Designing a minibinder against a Salinibacterium hongtaonis thioredoxin

The target is a thiol reductase thioredoxin from Salinibacterium hongtaonis. The site spans a helix near its N terminus, a middle helix, neighbouring strands and the C-terminal helix, and mixes hydrophobic side chains with charged ones.

Target sequence: MPSVPLTASSFADVIEQNDIVALDFWNNSCAPCRVFAPIFEAASDREPNVFFGTINTEAEQELAGAFGIRSVPTVAIYREGIMVYSRPGVPSRTELRRLIATIRDLDMQSIREKLAAR

The starting binder is a helical protein of 87 residues: MLDKEIKKVLKEYKKYLRKNKKKFSKEGKKLAKEFNKLDIDELSFERLKKFIYILLLIFKEIKSPEFEKLSKKIQKLQKKLIQELIQ

Modelled complex:
């Protein structure tokens, strides 16, 4: 499935409705973003049950600001409505695949238990 | 320390929402009221998830520099908290 452009109006519902959401923060003046885009799209075609969204930081300046995005591209991943990964850079196809696998394997029950004990 | 910082920012959100109540639409007032009812002294996974979802919905309605600054703080702190728990 192709990735989906997100805006401030769609963002919250996407995070709420999908178990895993992968995000590509990008802009038009960013040459590394053009290198990453096909890697992200290939993952969107390969990874089942992951929502792939793109955020144009120039069009969505306030949304990007709310996330403290200072560098593009940035990959962020939500699992069960919580951001579990956020890092700038251009991961390879293999690195992105491994990252998503790691997120799928997170012990969310352990996270819940640790939070409850605090 | 991190729990205290998160709770402090959530208290700042409650204060901001109450102070700016008249700026909200009917939907925004409802969301602000819902946020203000949440217990910020307990940071269970389900409560944290609900905080984030409601904040994102309110962000959709109000895009102010003040709210953006608070949102940036909570996202940064939430990221640190989750990274600590993932280990």
């Amino acid at each position: 499935m192709p990735s989906v452009p997100l805006t401030a109006s769609s963002f919250a519902d996407v995070i709420e409705q999908n178990d895993i959401v992968a995000l590509d923060f990008w802009n038009n003046s960013c040459a590394p973003c053009r290198v990453f885009a096909p890697i992200f799209e290939a993952a969107s075609d390969r990874e089942p049950n992951v929502f792939f969204g793109t955020i144009n930081t120039e069009a969505e300046q306030e949304l990007a600001g709310a996330f403290g995005i200072r560098s593009v591209p940035t990959v962020a991943i939500y699992r069960e409505g919580i951001m579990v990964y956020s890092r700038p850079g251009v991961p390879s196809r293999t690195e992105l695949r491994r990252l998503i696998a790691t997120i799928r394997d997170l012990d969310m029950q352990s996270i819940r238990e640790k939070l409850a004990a605090r | 320390m991190l729990d205290k910082e998160i709770k402090k920012v959530l208290k700042e959100y409650k204060k901001y929402l109450r102070k700016n109540k008249k700026k909200f639409s009917k939907e925004g007032k409802k969301l602000a009221k819902e946020f203000n009812k949440l217990d910020i002294d307990e940071l269970s996974f389900e409560r944290l998830k609900k905080f984030i979802y409601i904040l994102l919905l309110i962000f959709k309605e109000i895009k102010s520099p003040e709210f953006e600054k608070l949102s940036k703080k909570i996202q940064k702190l939430q990221k640190k908290l989750i990274q600590e728990l993932i280990q």

The binder meets the target mainly through its third and fourth helices. All structures here, and all verdicts on whether binding rises, falls or holds, are computed rather than measured. Each trial makes one or more substitutions in the parent, meaning the best design so far, and is compared with it. Substitutions always refer to the binder.

1. With p.Asp3Glu, the design scores above the starting parent. This residue in helix 1 lies against target Arg118 and forms a salt bridge with it both before and after. Glutamate carries the same charge one methylene farther out, which may suit the pairing better. That is only a guess, as the contacts show no clear gain: binder Leu81 even loses touch with target Arg118, and binder Ile86 with target Val84. Glu3 is carried forward.

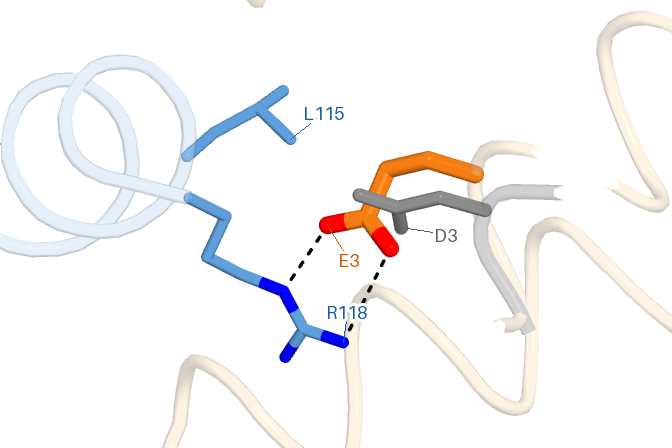
The p.Asp3Glu substitution, with the old side chain in gray, the new one in orange, and target Leu115 and Arg118 in blue. The close-ups each come from a single predicted structure, whose polar contacts are dashed; the text goes by what most predictions agree on, which may be fewer bonds.

2. The p.Lys49Arg variant outperforms the parent in silico. In helix 3, the lysine only rests against target Glu80. Arginine keeps that contact, reaches target Gly81 and Ile82, forms a salt bridge with Glu16, and hydrogen bonds to the backbones of Glu16 and Glu80. Its broad guanidinium group can donate hydrogen bonds in several directions, which probably lets it link these two acidic parts of the target. Arg49 stays.

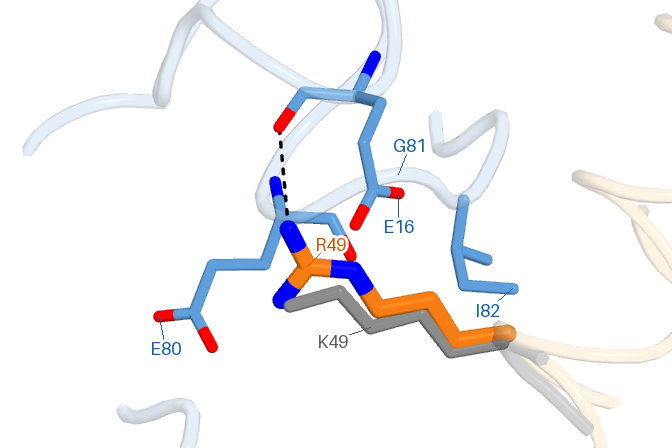
Binder p.Lys49Arg beside target Glu16, Glu80, Gly81 and Ile82.

3. Combining p.Leu56Phe and p.Lys79Phe gives a design that is expected to be a stronger binder. In helix 3, Leu56 contacts target Phe11 and Ala12, while the larger Phe56 also reaches Ile15, Leu63 and Phe67, a hydrophobic patch between two target helices. In helix 4, Lys79 touches target Met83 and Ser86 and hydrogen bonds to the Ser86 backbone. Phe79 gives up that bond but lies along the strand from Met83 through Val84 and Tyr85 to Ser86. Binder Gln83 also loses a hydrogen bond to the target Val84 backbone. Wider nonpolar coverage plausibly outweighs the lost bonds, though neither substitution can be credited separately. Both join the parent.

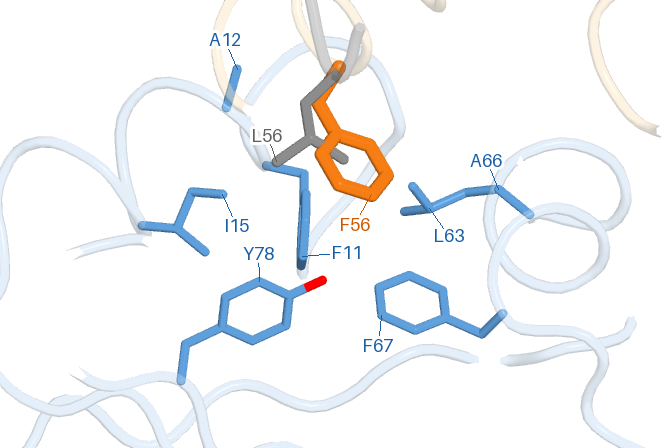
Binder p.Leu56Phe among target Phe11, Ala12, Ile15, Leu63, Ala66, Phe67 and Tyr78.

4. The p.Leu85Ile variant scores about level with the parent. Near the end of helix 4, either isomer sits against target Ile111, Lys114, Leu115 and Arg118. A backbone hydrogen bond to Lys114 disappears, while binder Gln78 gains packing against target Met83. This surface seems to accept either branching pattern in a hydrophobic side chain of this size. The parent keeps Leu85.

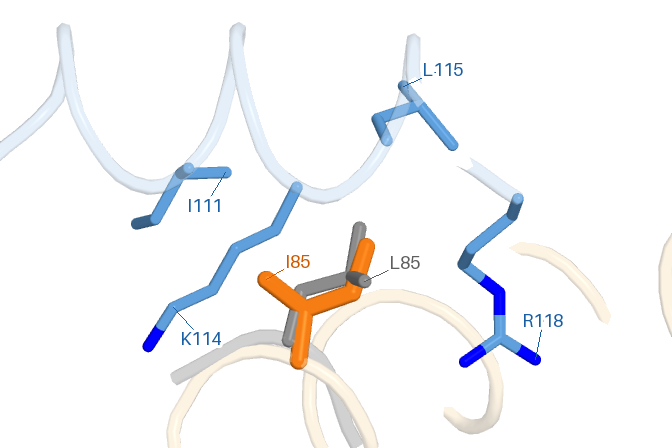
Binder p.Leu85Ile with target Ile111, Lys114, Leu115 and Arg118.

5. Reversing a charge with p.Glu68Lys leaves predicted binding about the same. Both side chains, on helix 4, touch target Gly65, and neither forms a salt bridge with the target. The lack of a charged partner may be why the sign matters so little. The substitution is not kept.

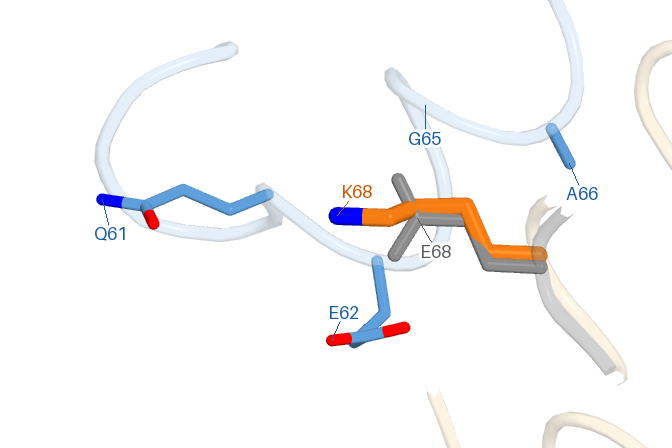
Binder p.Glu68Lys near target Gln61, Glu62, Gly65 and Ala66.

6. Together, p.Ser44Thr and p.Phe59Met roughly match the parent in silico. Loop residue 44 only grazes target Leu115 in either form. In helix 3, Phe59 contacts target Glu62 and Ala66, whereas methionine contacts Leu63 and Ala66. This looks like an even exchange of one nonpolar contact for another, and the parent is unchanged.

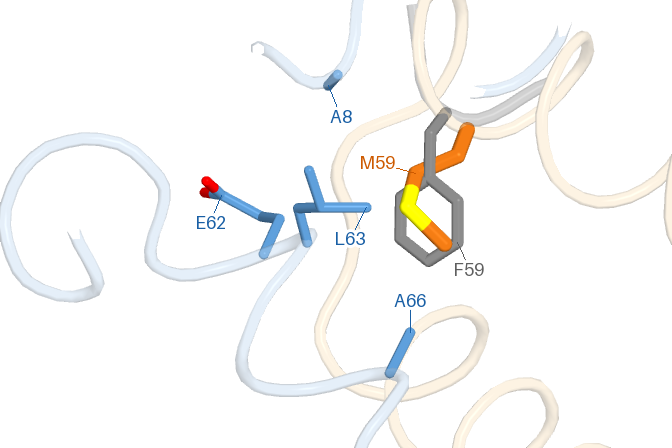
Binder p.Phe59Met with target Ala8, Glu62, Leu63 and Ala66.

7. Pairing p.Phe59Met with p.Leu85Ile also scores on a par with the parent. Met59 again trades target Glu62 for Leu63, and Ile85 again keeps the leucine's neighbours without its backbone hydrogen bond to target Lys114. Elsewhere, binder Lys63 gains a salt bridge with target Glu62, and binder Tyr53 loses its hydrogen bond to target Asp13. These shifts may be minor or may cancel. Neither substitution is retained.

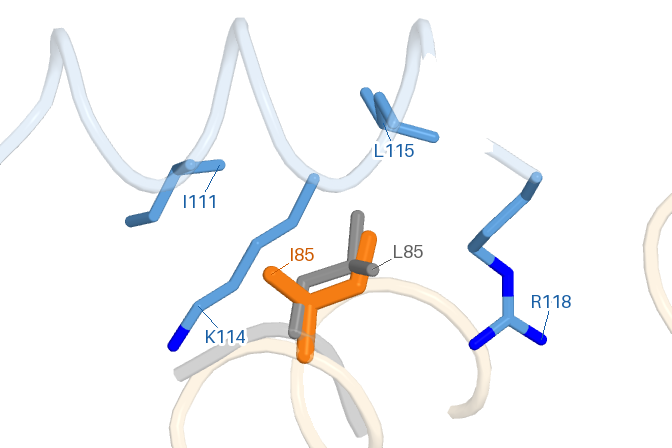
The p.Leu85Ile substitution of this pair, facing target Ile111, Lys114, Leu115 and Arg118.

8. The p.Phe45Glu variant is expected to be a much weaker binder. In the parent, Phe45 of helix 3 nestles among target Glu80, Ile82, Met108, Ile111 and Arg112, where a strand meets the C-terminal helix. The variant cannot be placed reliably on the target, so its contacts are unknown. A likely cause is that glutamate removes the ring's packing and brings a negative charge into a largely hydrophobic pocket beside target Glu80. Phe45 remains.

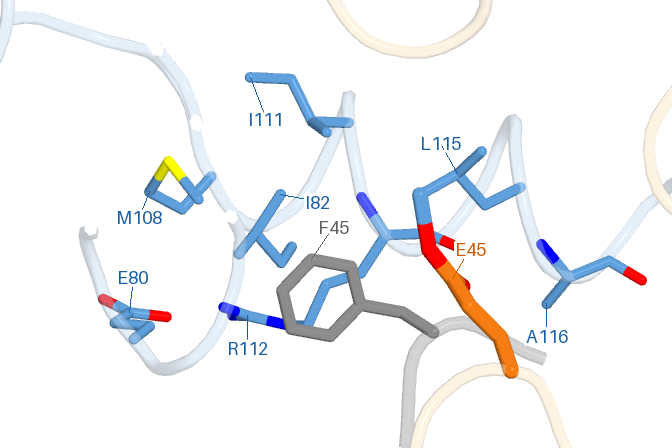
Binder p.Phe45Glu with target residues including Glu80, Ile82, Met108, Ile111 and Arg112.

9. With p.Phe45Thr and p.Ile82Pro, the design scores far below the parent. No dependable binding mode emerges. Threonine is probably too small and polar to fill the Phe45 pocket. Binder Ile82 normally contacts target Ile82 and Val84, and proline, which lacks a backbone amide hydrogen, could distort helix 4 there. Either or both could be responsible, and both are discarded.

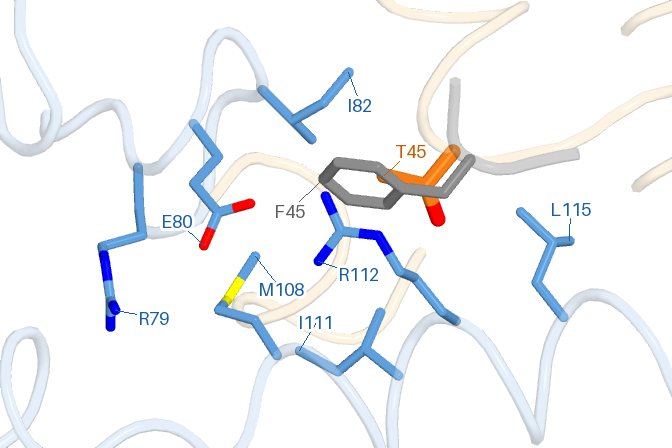
The p.Phe45Thr substitution overlaid on the parent's pose, near target Glu80, Ile82, Met108, Ile111 and Arg112.

10. In silico, p.Leu43Asp underperforms the parent. This loop leucine only brushes target Leu115, and aspartate makes similarly marginal contact with Leu115, Ala116 and Arg118. Elsewhere, binder Tyr53 loses its hydrogen bond to target Asp13, and binder Gln78 its packing against target Ile82. On the other hand, binder Gln83 and Ile86 regain their contacts with target Val84, and binder Arg49 is no longer close to the like charge of target Arg112. These mixed changes do not explain the drop; perhaps the leucine supports the binder's own fold. Leu43 is retained.

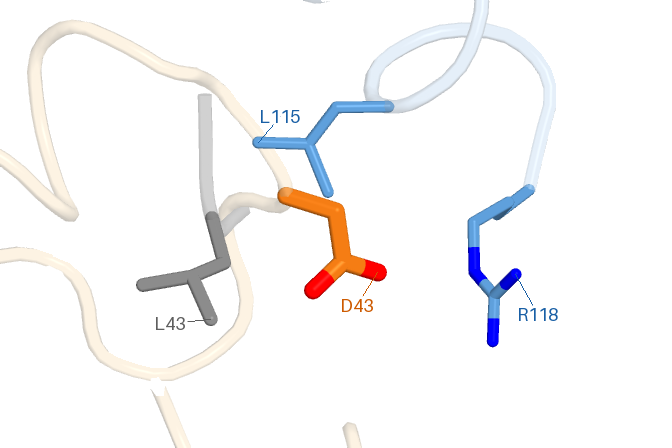
Binder p.Leu43Asp near target Leu115 and Arg118.

11. The p.Ile82Val variant is expected to bind about as well as the parent. Although one carbon smaller, valine still reaches target Ile82 and Val84 from helix 4. Binder Leu48 and Arg49 lose contact with target Ile82, while binder Gln78 gains packing against target Met83. A modest trim that preserves hydrophobic character appears tolerable, but it is not adopted.

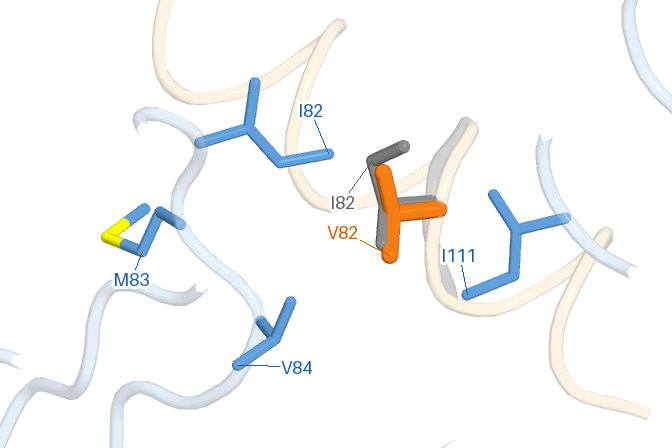
Binder p.Ile82Val against target Ile82, Met83, Val84 and Ile111.

12. Introducing both p.Glu3Trp and p.Arg49Trp makes the design underperform by a wide margin in silico. Its placement on the target becomes uncertain. Tryptophan cannot reproduce the salt bridges from Glu3 to target Arg118 or from Arg49 to target Glu16, and is unlikely to replace both of the arginine's hydrogen bonds to the target backbone. Its bulk may interfere as well. The two effects cannot be separated, and neither substitution goes forward.

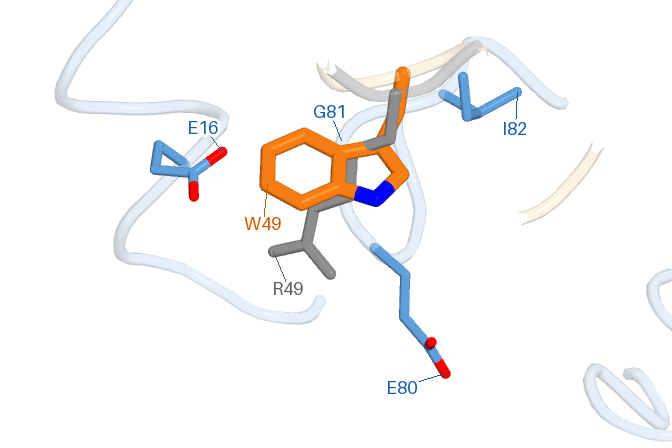
The p.Arg49Trp substitution overlaid on the parent's pose, with target Glu16, Glu80, Gly81 and Ile82.

13. On its own, p.Leu85Gln scores far below the parent. The leucine lies against target Ile111 and Leu115 and alongside Lys114 and Arg118, while the variant has no trustworthy modelled position. Since isoleucine is tolerated here and glutamine is of similar size, the likely problem is a polar amide on a hydrophobic surface. Leu85 stays.

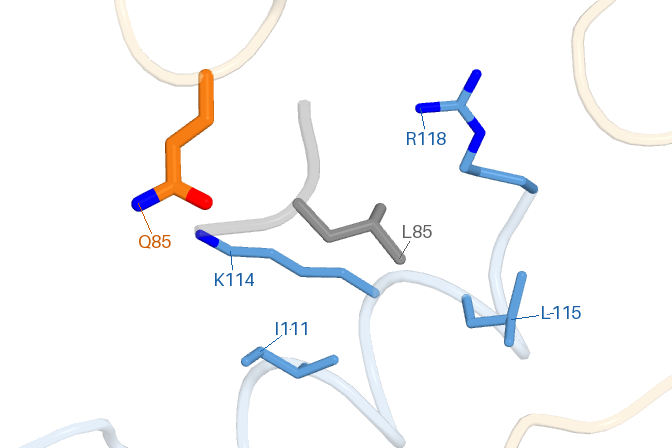
The p.Leu85Gln substitution overlaid on the parent's pose, with target Ile111, Lys114, Leu115 and Arg118.

14. The design carrying p.Glu46Leu is expected to be a far weaker binder. Glu46, in helix 3, forms a salt bridge with target Arg112, which also flanks binder Phe45. Leucine cannot pair with that charge, and the variant yields no reliable complex to inspect. The result suggests that this salt bridge helps secure the start of helix 3, so that a nonpolar side chain is a poor exchange. The parent keeps Glu46.

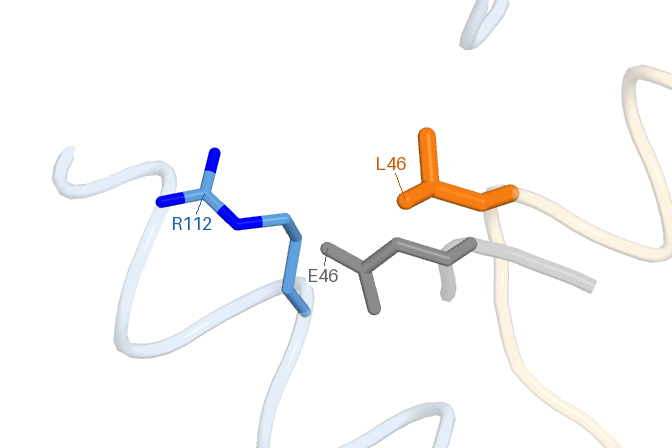
Binder p.Glu46Leu opposite target Arg112.

15. Shortening a side chain with p.Gln83Asn gives a design that scores about the same as the parent. In helix 4, glutamine only skims target Val84 and Tyr85, and asparagine skims Val84 alone. Binder Ile82 also loses its contact with target Val84. A conservative change at the margin of the interface probably has little to disturb, and this one is not kept.

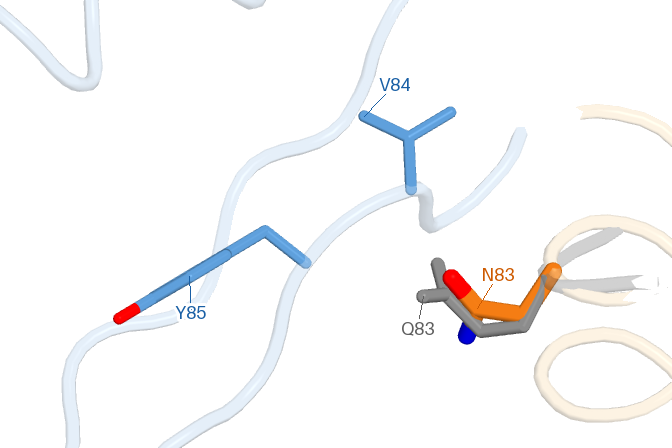
Binder p.Gln83Asn near target Val84 and Tyr85.

16. The p.Tyr53Phe variant performs much like the parent in silico. The ring in helix 3 still rests on target Ala12 and Glu16, but removing the hydroxyl ends the hydrogen bond to Asp13. That bond appears dispensable, consistent with its loss in trial 7. Tyr53 remains.

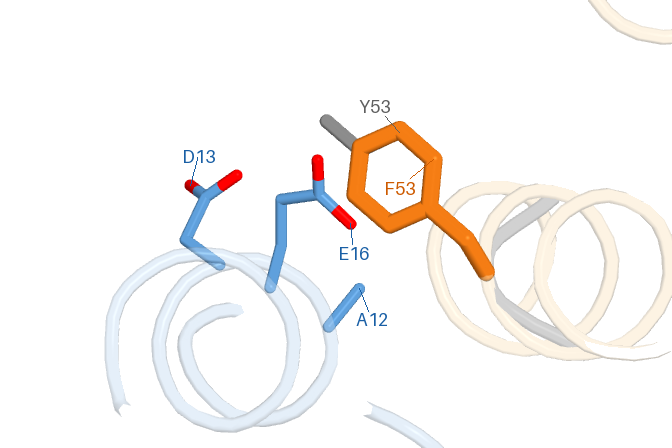
Binder p.Tyr53Phe with target Ala12, Asp13 and Glu16.

The best design overall is the one from trial 3, carrying p.Asp3Glu, p.Lys49Arg, p.Leu56Phe and p.Lys79Phe. It scores far above the starting design, and its interface is predicted with confidence.

Final sequence: MLEKEIKKVLKEYKKYLRKNKKKFSKEGKKLAKEFNKLDIDELSFERLRKFIYILFLIFKEIKSPEFEKLSKKIQKLQFKLIQELIQ

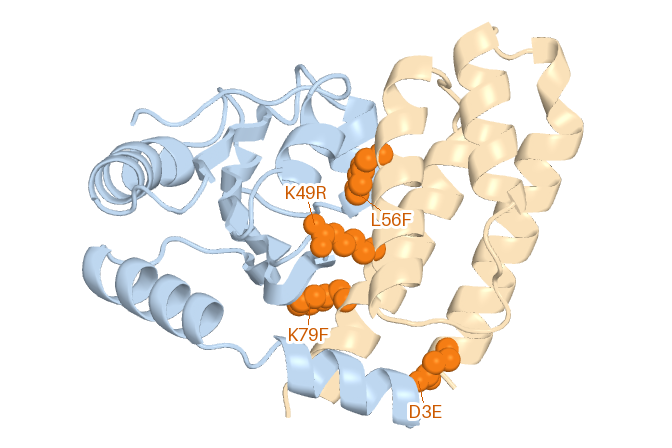
The whole final complex, with the target in pale blue, the binder in pale orange and the side chains that differ from the start as orange spheres.

For this target, the predictions favor hydrophobic anchors on helices 3 and 4, bordered by matching charges. Binder position 45 suits a large nonpolar ring facing target Ile82, Met108 and Ile111, and position 85 suits leucine or isoleucine against target Ile111 and Leu115. Phenylalanines at binder positions 56 and 79, tested only as a pair, cover the patch around target Phe11 and Phe67 and the strand from Met83 to Ser86. The favored charges are binder Glu46 opposite target Arg112, binder Arg49 spanning target Glu16 and Glu80, and binder Glu3 opposite target Arg118.

The predictions leave room for phenylalanine at binder position 53, methionine at 59, lysine at 68, valine at 82 and asparagine at 83, though none brings a gain. They disfavor glutamate at 45, glutamine at 85, leucine at 46 and aspartate at 43, even though that last position hardly meets the target. They also argue against the paired tryptophans at 3 and 49, and against threonine at 45 combined with proline in helix 4.